# Changing a nanobody's interface with a CdiI immunity protein

The nanobody covers a largely helical surface of a CdiI immunity protein domain-containing protein from Actinomycetes. An acidic stretch runs beside exposed aromatic and methionine side chains, with several arginines nearby.

Target: MGVSSVALLDQWEQVIDFVEDSYHDNIDEYMYDLSVRDGIERRLARGAEPPWVAERLAELDARFRALLLPEPVRDDRPWWQAHIPAYAGADLAASLQVWYGVTVEVR

Starting nanobody: QVQLAESGGGLVQPGGSLRLSCSASGGIDDIHVMGWYRQAPGKQRELVASIFIGDYPFTNYADSVKGRFTISRDNVEKRVYLEMNNLKPEDTAVYYCNAKQRRVEYWGQGTQVTVSS

The two are predicted to dock like this:
């Protein structure tokens, strides 16, 4: 109940902006920031949201998908967690190498 | 503000098993990662295993323990476990529970694990 749908969508947009700007923190912080999207999923599952919420989410999700590598690193997660950014700041890139053995562009 | 309590360390023969437990208390809202590090005498503290706290948990393991150690969680109590199987002398170390609450880290006091004949 506490956080409005507008606030959650604004937070998700901010996370997407951070990734677009070469997310600067490590994977622990990245996964914490992604949890905003988990919260939106739970809210939509309750079924009380007006249609514009899903419409804005779809637009934001399309922006985020475009920042991700097409191959998932996990197959037991929602897509926003299962894929990793195609580029990142140094800290996230180093974490992704350690965690998944995947090299992404450092920007 | 967050306090971590470890248990389950001890002396075991090579090939044996131990289960470590860690519980978090205090201001535990927004803890998003818990895990285990270890430090052997004369060595740097190293990650053993970590797990993300949330709807979709992720686990991460050091290469040296993959297939032998399993981390798991109980989100209701903010508690994590480390099941250690097929223990080797090189696993001998002080094992520390770790929790992260946004870039802030908390550490337990450590529990000794000794693997010796």
């Amino acid at each position: 109940m506490g956080v409005s749908s507008v606030a959650l969508l604004d937070q998700w947009e901010q996370v997407i902006d951070f990734v677009e700007d070469s997310y600067h923190d490590n994977i622990d912080e990245y996964m914490y920031d992604l949890s905003v999207r988990d919260g939106i999923e739970r809210r939509l599952a309750r079924g009380a949201e007006p249609p514009w919420v899903a419409e804005r989410l779809a637009e934001l999700d399309a922006r985020f998908r475009a920042l991700l590598l097409p191959e998932p690193v996990r197959d037991d997660r929602p897509w926003w967690q299962a894929h990793i950014p195609a580029y990142a700041g140094a800290d996230l890139a180093a974490s992704l190498q350690v965690w998944y053995g995947v090299t992404v562009e450092v920007r | 503000q967050v306090q971590l309590a470890e248990s389950g360390g001890g002396l075991v023969q090579p090939g044996g098993s131990l289960r470590l437990s860690c519980s978090a208390s205090g201001g535990i809202d927004d803890i998003h990662v818990m895990g285990w590090y270890r430090q052997a005498p004369g060595k740097q503290r190293e990650l053993v295993a970590s797990i993300f706290i949330g709807d979709y948990p992720f686990t991460n393991y050091a290469d040296s323990v993959k297939g032998r150690f399993t981390i798991s969680r109980d989100n209701v109590e903010k508690r994590v476990y480390l099941e250690m199987n097929n223990l080797k002398p090189e696993d001998t170390a002080v094992y520390y529970c770790n929790a992260k609450q946004r870039r802030v880290e908390y550490w337990g006091q450590g529990t000794q694990v000794t693997v010796s004949s």

All structures and outcomes here come from computation, with no lab measurement. Numbering is sequential along each chain rather than by an antibody scheme. Every change is in the nanobody, and each design is built from and compared with the reference, meaning the best design so far.

## 1. P57D and R102Q

With P57D and R102Q, the nanobody is expected to be a weaker binder. In CDR2, P57 makes a backbone hydrogen bond with target R77, while R102 in CDR3 forms salt bridges with target E29 and D33. The variant cannot be placed reliably. Losing that positive charge may hurt, but either change could be responsible.

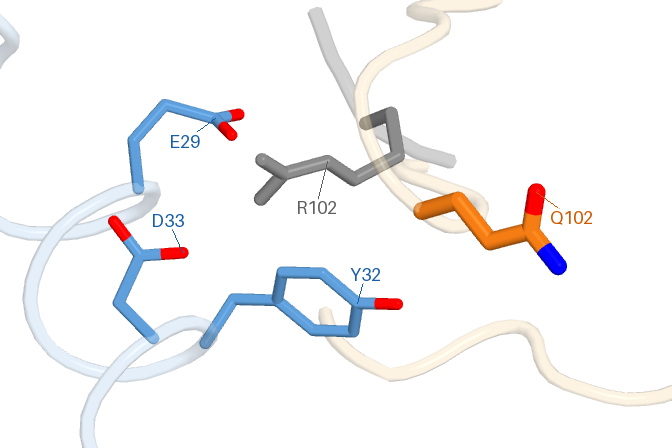
R102Q near target E29, Y32 and D33, with the old side chain gray, the new one orange and target residues blue. The close-ups each come from a single predicted structure, whose polar contacts are dashed; only those that persist from model to model count as bonds in the text.

## 2. R103E

R103E is expected to give a weaker binder. This CDR3 arginine pairs with target D25 and makes a backbone hydrogen bond with target E29. Glutamate probably repels these acids, and no dependable pose emerges.

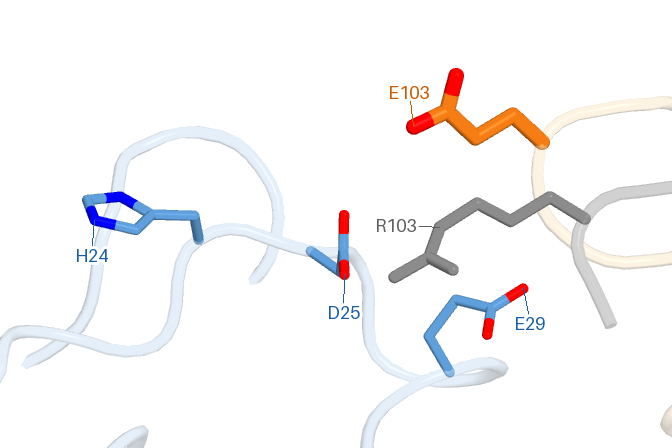
R103E beside target H24, D25 and E29.

## 3. F52W, K100L and R102K

Combining F52W, K100L and R102K is expected to make a weaker binder. F52 in CDR2 rests against target D28, M31 and W99, where tryptophan may be too bulky. In CDR3, leucine cannot keep K100's salt bridge to target D28, and lysine shortens R102's reach. With the pose uncertain, these remain possibilities.

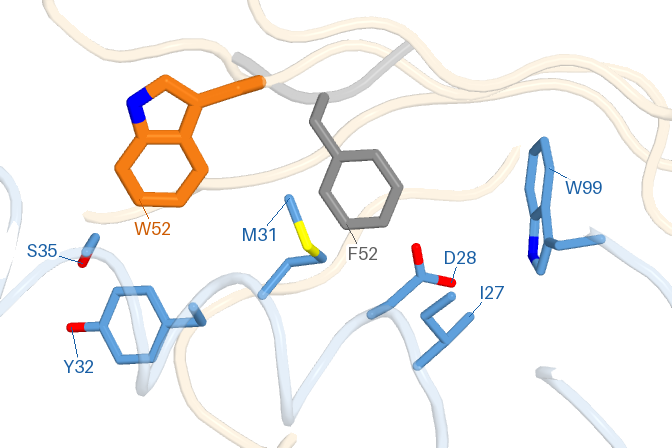
F52W among target D28, M31, Y32 and W99.

## 4. I28D and I53V

After I28D and I53V, the nanobody is expected to be a comparable binder. Neither position, in CDR1 and CDR2 respectively, holds a steady target contact before or after, which probably explains the tolerance. Neither change is kept.

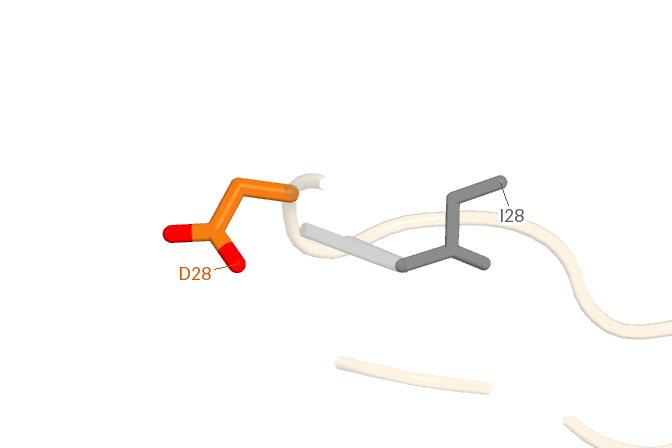
I28D, with no target residue close enough to draw.

## 5. F52P and F58Y

F52P with F58Y is expected to yield a weaker binder. Both CDR2 phenylalanines touch target M31 and W99. Proline could distort the backbone, and tyrosine adds a hydroxyl to a largely nonpolar contact, but the unresolved pose cannot distinguish these explanations.

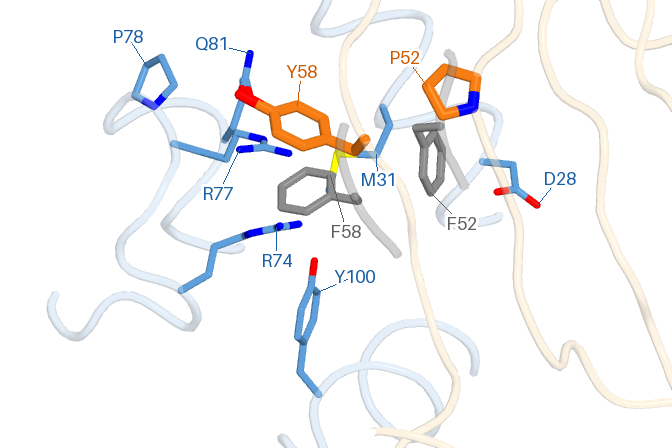
F58Y and F52P near target D28, M31, R74 and R77.

## 6. H32E, D55G and K100Y

The design carrying H32E, D55G and K100Y is expected to be a much weaker binder. H32 in CDR1 hydrogen bonds to target E29, while D55 in CDR2 and K100 pair with target R42 and D28. Removing two salt bridges and putting an acid beside another acid plausibly explains why no convincing complex appears.

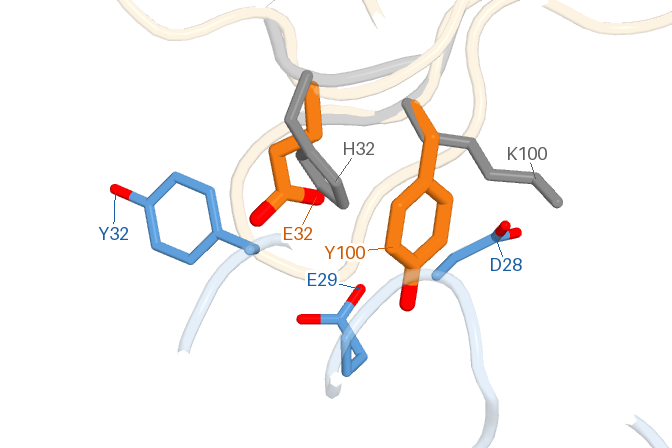
H32E and K100Y, laid onto the earlier pose, near target D28, E29 and Y32.

## 7. H32R and R103K

H32R plus R103K is expected to produce a weaker binder. Both new side chains could complement the acids their predecessors contact, target E29 and D25, yet the placement becomes uncertain. Suitable charge alone appears insufficient.

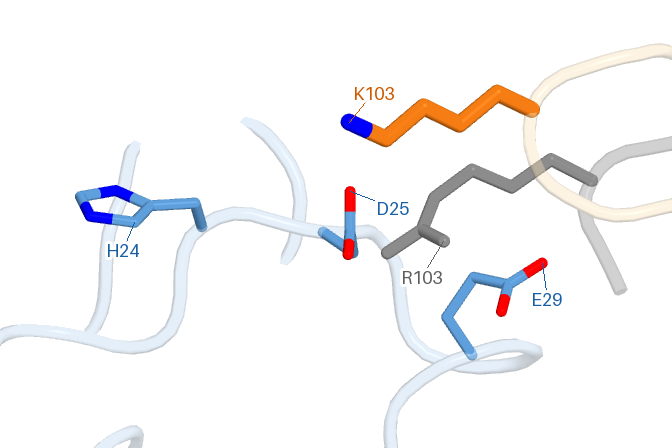
R103K near target H24, D25 and E29.

## 8. Y56F, F58Q and R102K

With Y56F, F58Q and R102K, expect a weaker binder. Y56 in CDR2 lies against target D38, R77, P78 and Q81, and loses only its hydroxyl. Glutamine makes F58's hydrophobic contact polar, and lysine offers target E29 and D33 fewer hydrogen bond donors. Without a trustworthy pose, no single cause stands out.

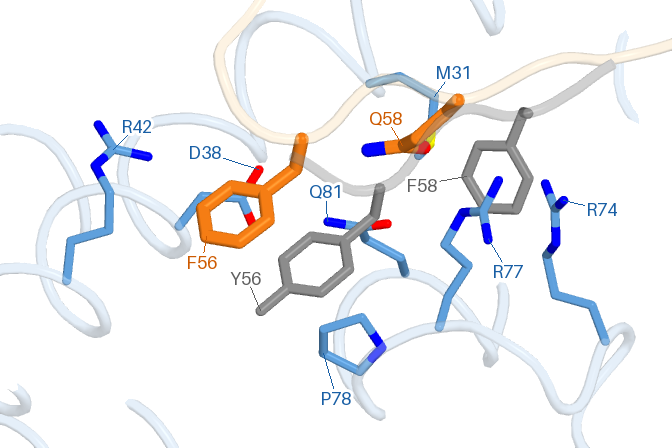
F58Q and Y56F near target M31, D38, R77 and Q81.

## 9. D55L

D55L alone is expected to make a weaker binder. D55 pairs with target R42 but also sits near the like charge of target D38. Leucine removes both effects and leaves the pose in doubt, perhaps because nothing compensates for the salt bridge.

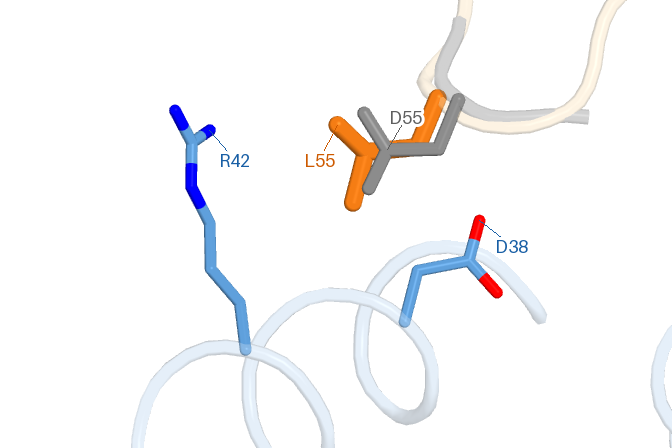
D55L beside target D38 and R42.

## 10. F58P, K100R and R103K

The combination of F58P, K100R and R103K is expected to be a weaker binder. The CDR3 swaps preserve charge opposite target D28 and D25 but alter its geometry. Proline removes the aromatic ring touching target M31 and W99. Any of these might account for the unsettled placement.

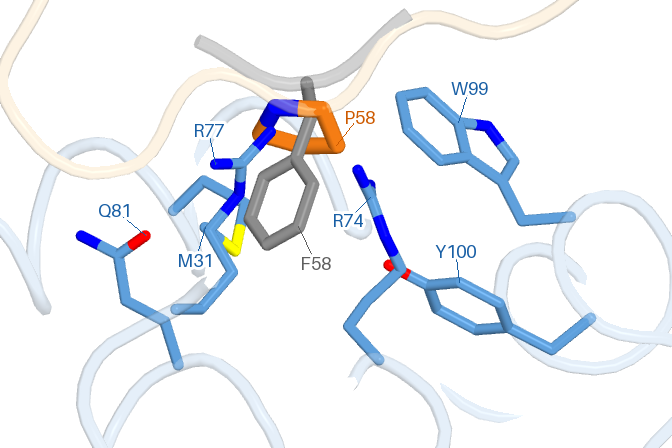
F58P, laid onto the earlier pose, near target M31, R74, R77 and W99.

## 11. H32M, F52V and Y56N

H32M, F52V and Y56N together are expected to give a stronger binder. M32 trades histidine's hydrogen bond for close contact with target E29, still touching target Y32. V52 keeps target D28 and M31 but exchanges W99 for Y32, while N56 only grazes target D38 and R77.

The pose shifts: nanobody S50 gains a hydrogen bond to target D28, and P57 loses its bond to target R77. Smaller side chains may allow better seating, though no change is isolated. This becomes the reference.

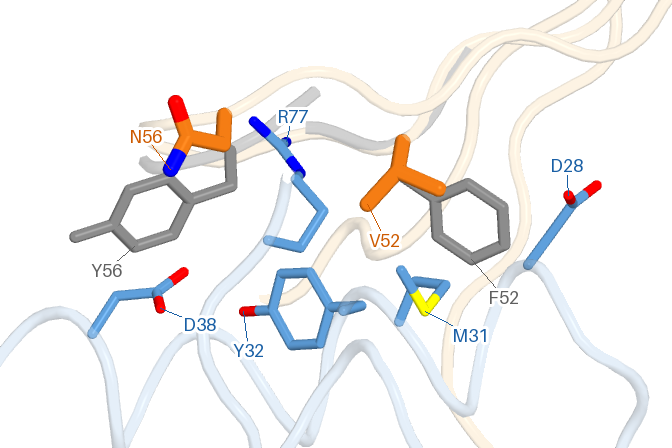
Y56N and F52V, with the old binder laid onto the new pose, near target D28, M31, Y32, D38 and R77.

## 12. F58L

F58L is expected to make a much weaker binder. In the new reference, F58 touches target I27, M31 and W99. Leucine may cover too little of this hydrophobic patch in this setting, and the variant has no reliable pose.

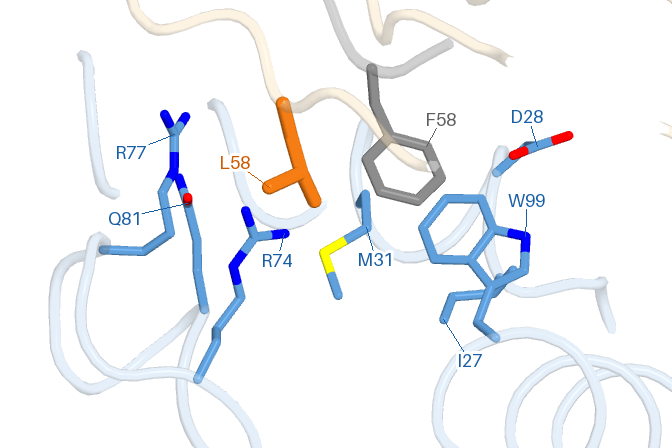
F58L near target I27, M31 and W99.

## 13. M32Y and N56Y

M32Y with N56Y is expected to be a far weaker binder. Rings replace the flexible methionine against target E29 and Y32 and the small asparagine near target D38 and R77. The starting design accommodates Y56, so any crowding would depend on the shifted pose or on M32Y. The variant's placement is too uncertain to tell.

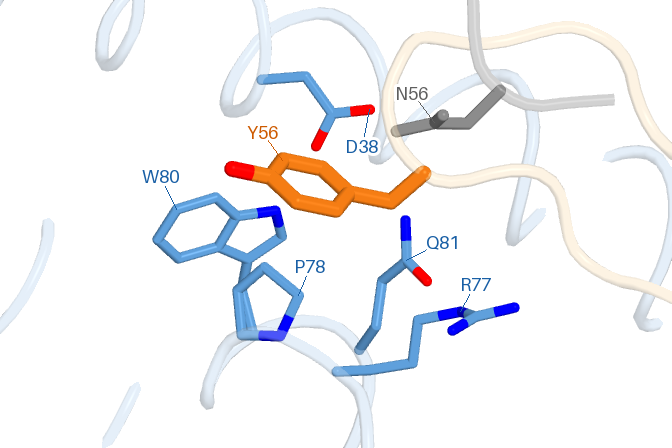
N56Y near target D38, R77, P78, W80 and Q81.

## 14. D55Y and F58L

Pairing D55Y with F58L is expected to give a stronger binder. Y55 gives up the salt bridge to target R42 but spreads across target L8, S35, V36, D38 and G39, with backbone hydrogen bonds to S35 and R42. L58 touches target M31, R77 and W99. Nanobody N56 gains a backbone hydrogen bond to target R77 and K100 pairs with target D28, although S50 loses its hydrogen bond.

This differs from design 12 only by D55Y, so tyrosine makes the difference, probably through its broad contact surface. Both changes enter the reference.

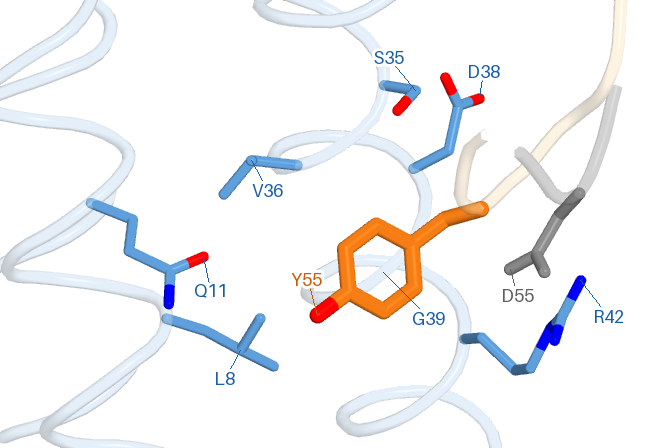
D55Y among target L8, S35, V36, D38, G39 and R42.

## 15. T59V

With T59V, the nanobody is expected to be a weaker binder. Neither side chain steadily contacts the target from this CDR2 position, but neighboring L58 loses target W99. The effect may be indirect, through the loop's shape.

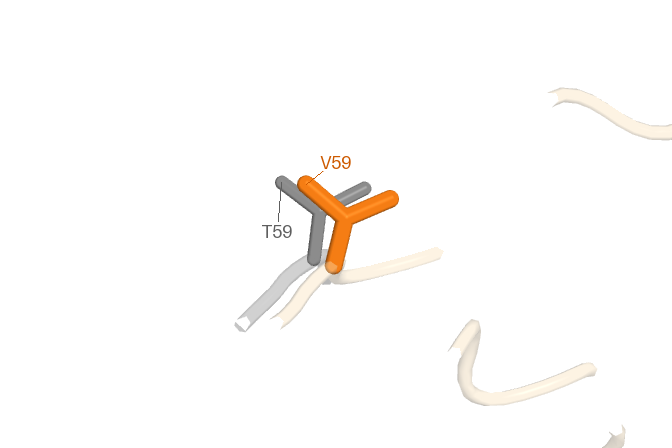
T59V, with no target residue within drawing range.

## 16. L58M

L58M is expected to yield a weaker binder. Methionine retains target M31 and R77 but misses W99. As in design 15, the decline accompanies loss of that tryptophan contact, suggesting it matters.

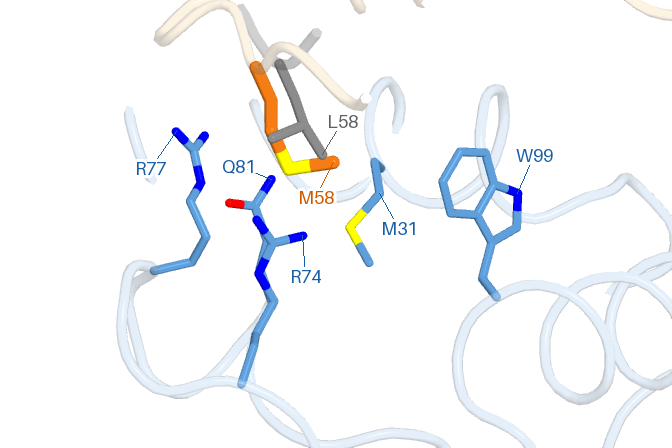
L58M near target M31, R77 and W99.

## 17. V33S

V33S is expected to make a much stronger binder. In CDR1, V33 simply rests against target D28. Serine keeps that contact and adds a hydrogen bond, probably a better match for a carboxylate. Nanobody S50 also regains its bond to target D28, V52 reaches target W99 and L58 reaches target R74, while N56 loses a hydrogen bond to target D38. The change is kept.

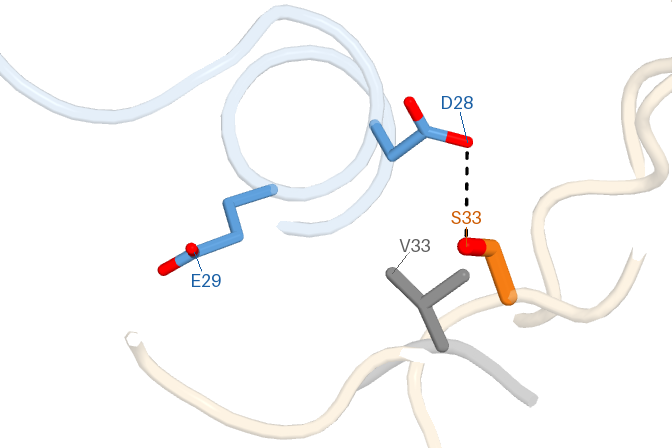
V33S beside target D28 and E29.

## What this target wants from a binder

Design 17 is the best overall, carrying H32M, V33S, F52V, D55Y, Y56N and F58L. It has a confidently modelled interface and is expected to be a much stronger binder than the start.

Final nanobody: QVQLAESGGGLVQPGGSLRLSCSASGGIDDIMSMGWYRQAPGKQRELVASIVIGYNPLTNYADSVKGRFTISRDNVEKRVYLEMNNLKPEDTAVYYCNAKQRRVEYWGQGTQVTVSS

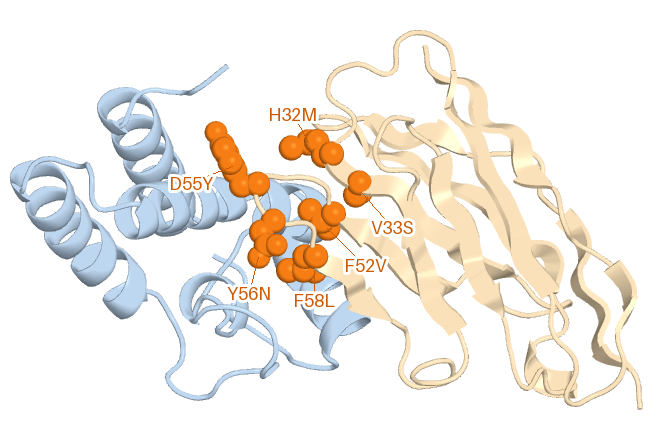
The final complex, with the target pale blue, the nanobody pale orange and changed side chains as orange spheres.

The predictions favor polar and positive partners for the target's acidic stretch. Nanobody S33, S50 and K100 surround target D28, while R102 and R103 between them pair with target D25, E29 and D33.

Beside that stretch, they favor nonpolar contact: nanobody M32 against target Y32, and V52 and L58 against target M31 and W99. Tyrosine at nanobody position 55 covers the surface around target L8 and S35 to G39. Nanobody N56, P57 and T59 add backbone hydrogen bonds with target R77 and R74.

The predictions argue against an acid at nanobody position 103 and against losing contact with target W99. Even charge-preserving CDR3 swaps fare poorly, though only tested alongside other changes. Context matters too: L58 is disfavored alongside D55, yet belongs to the best design alongside Y55.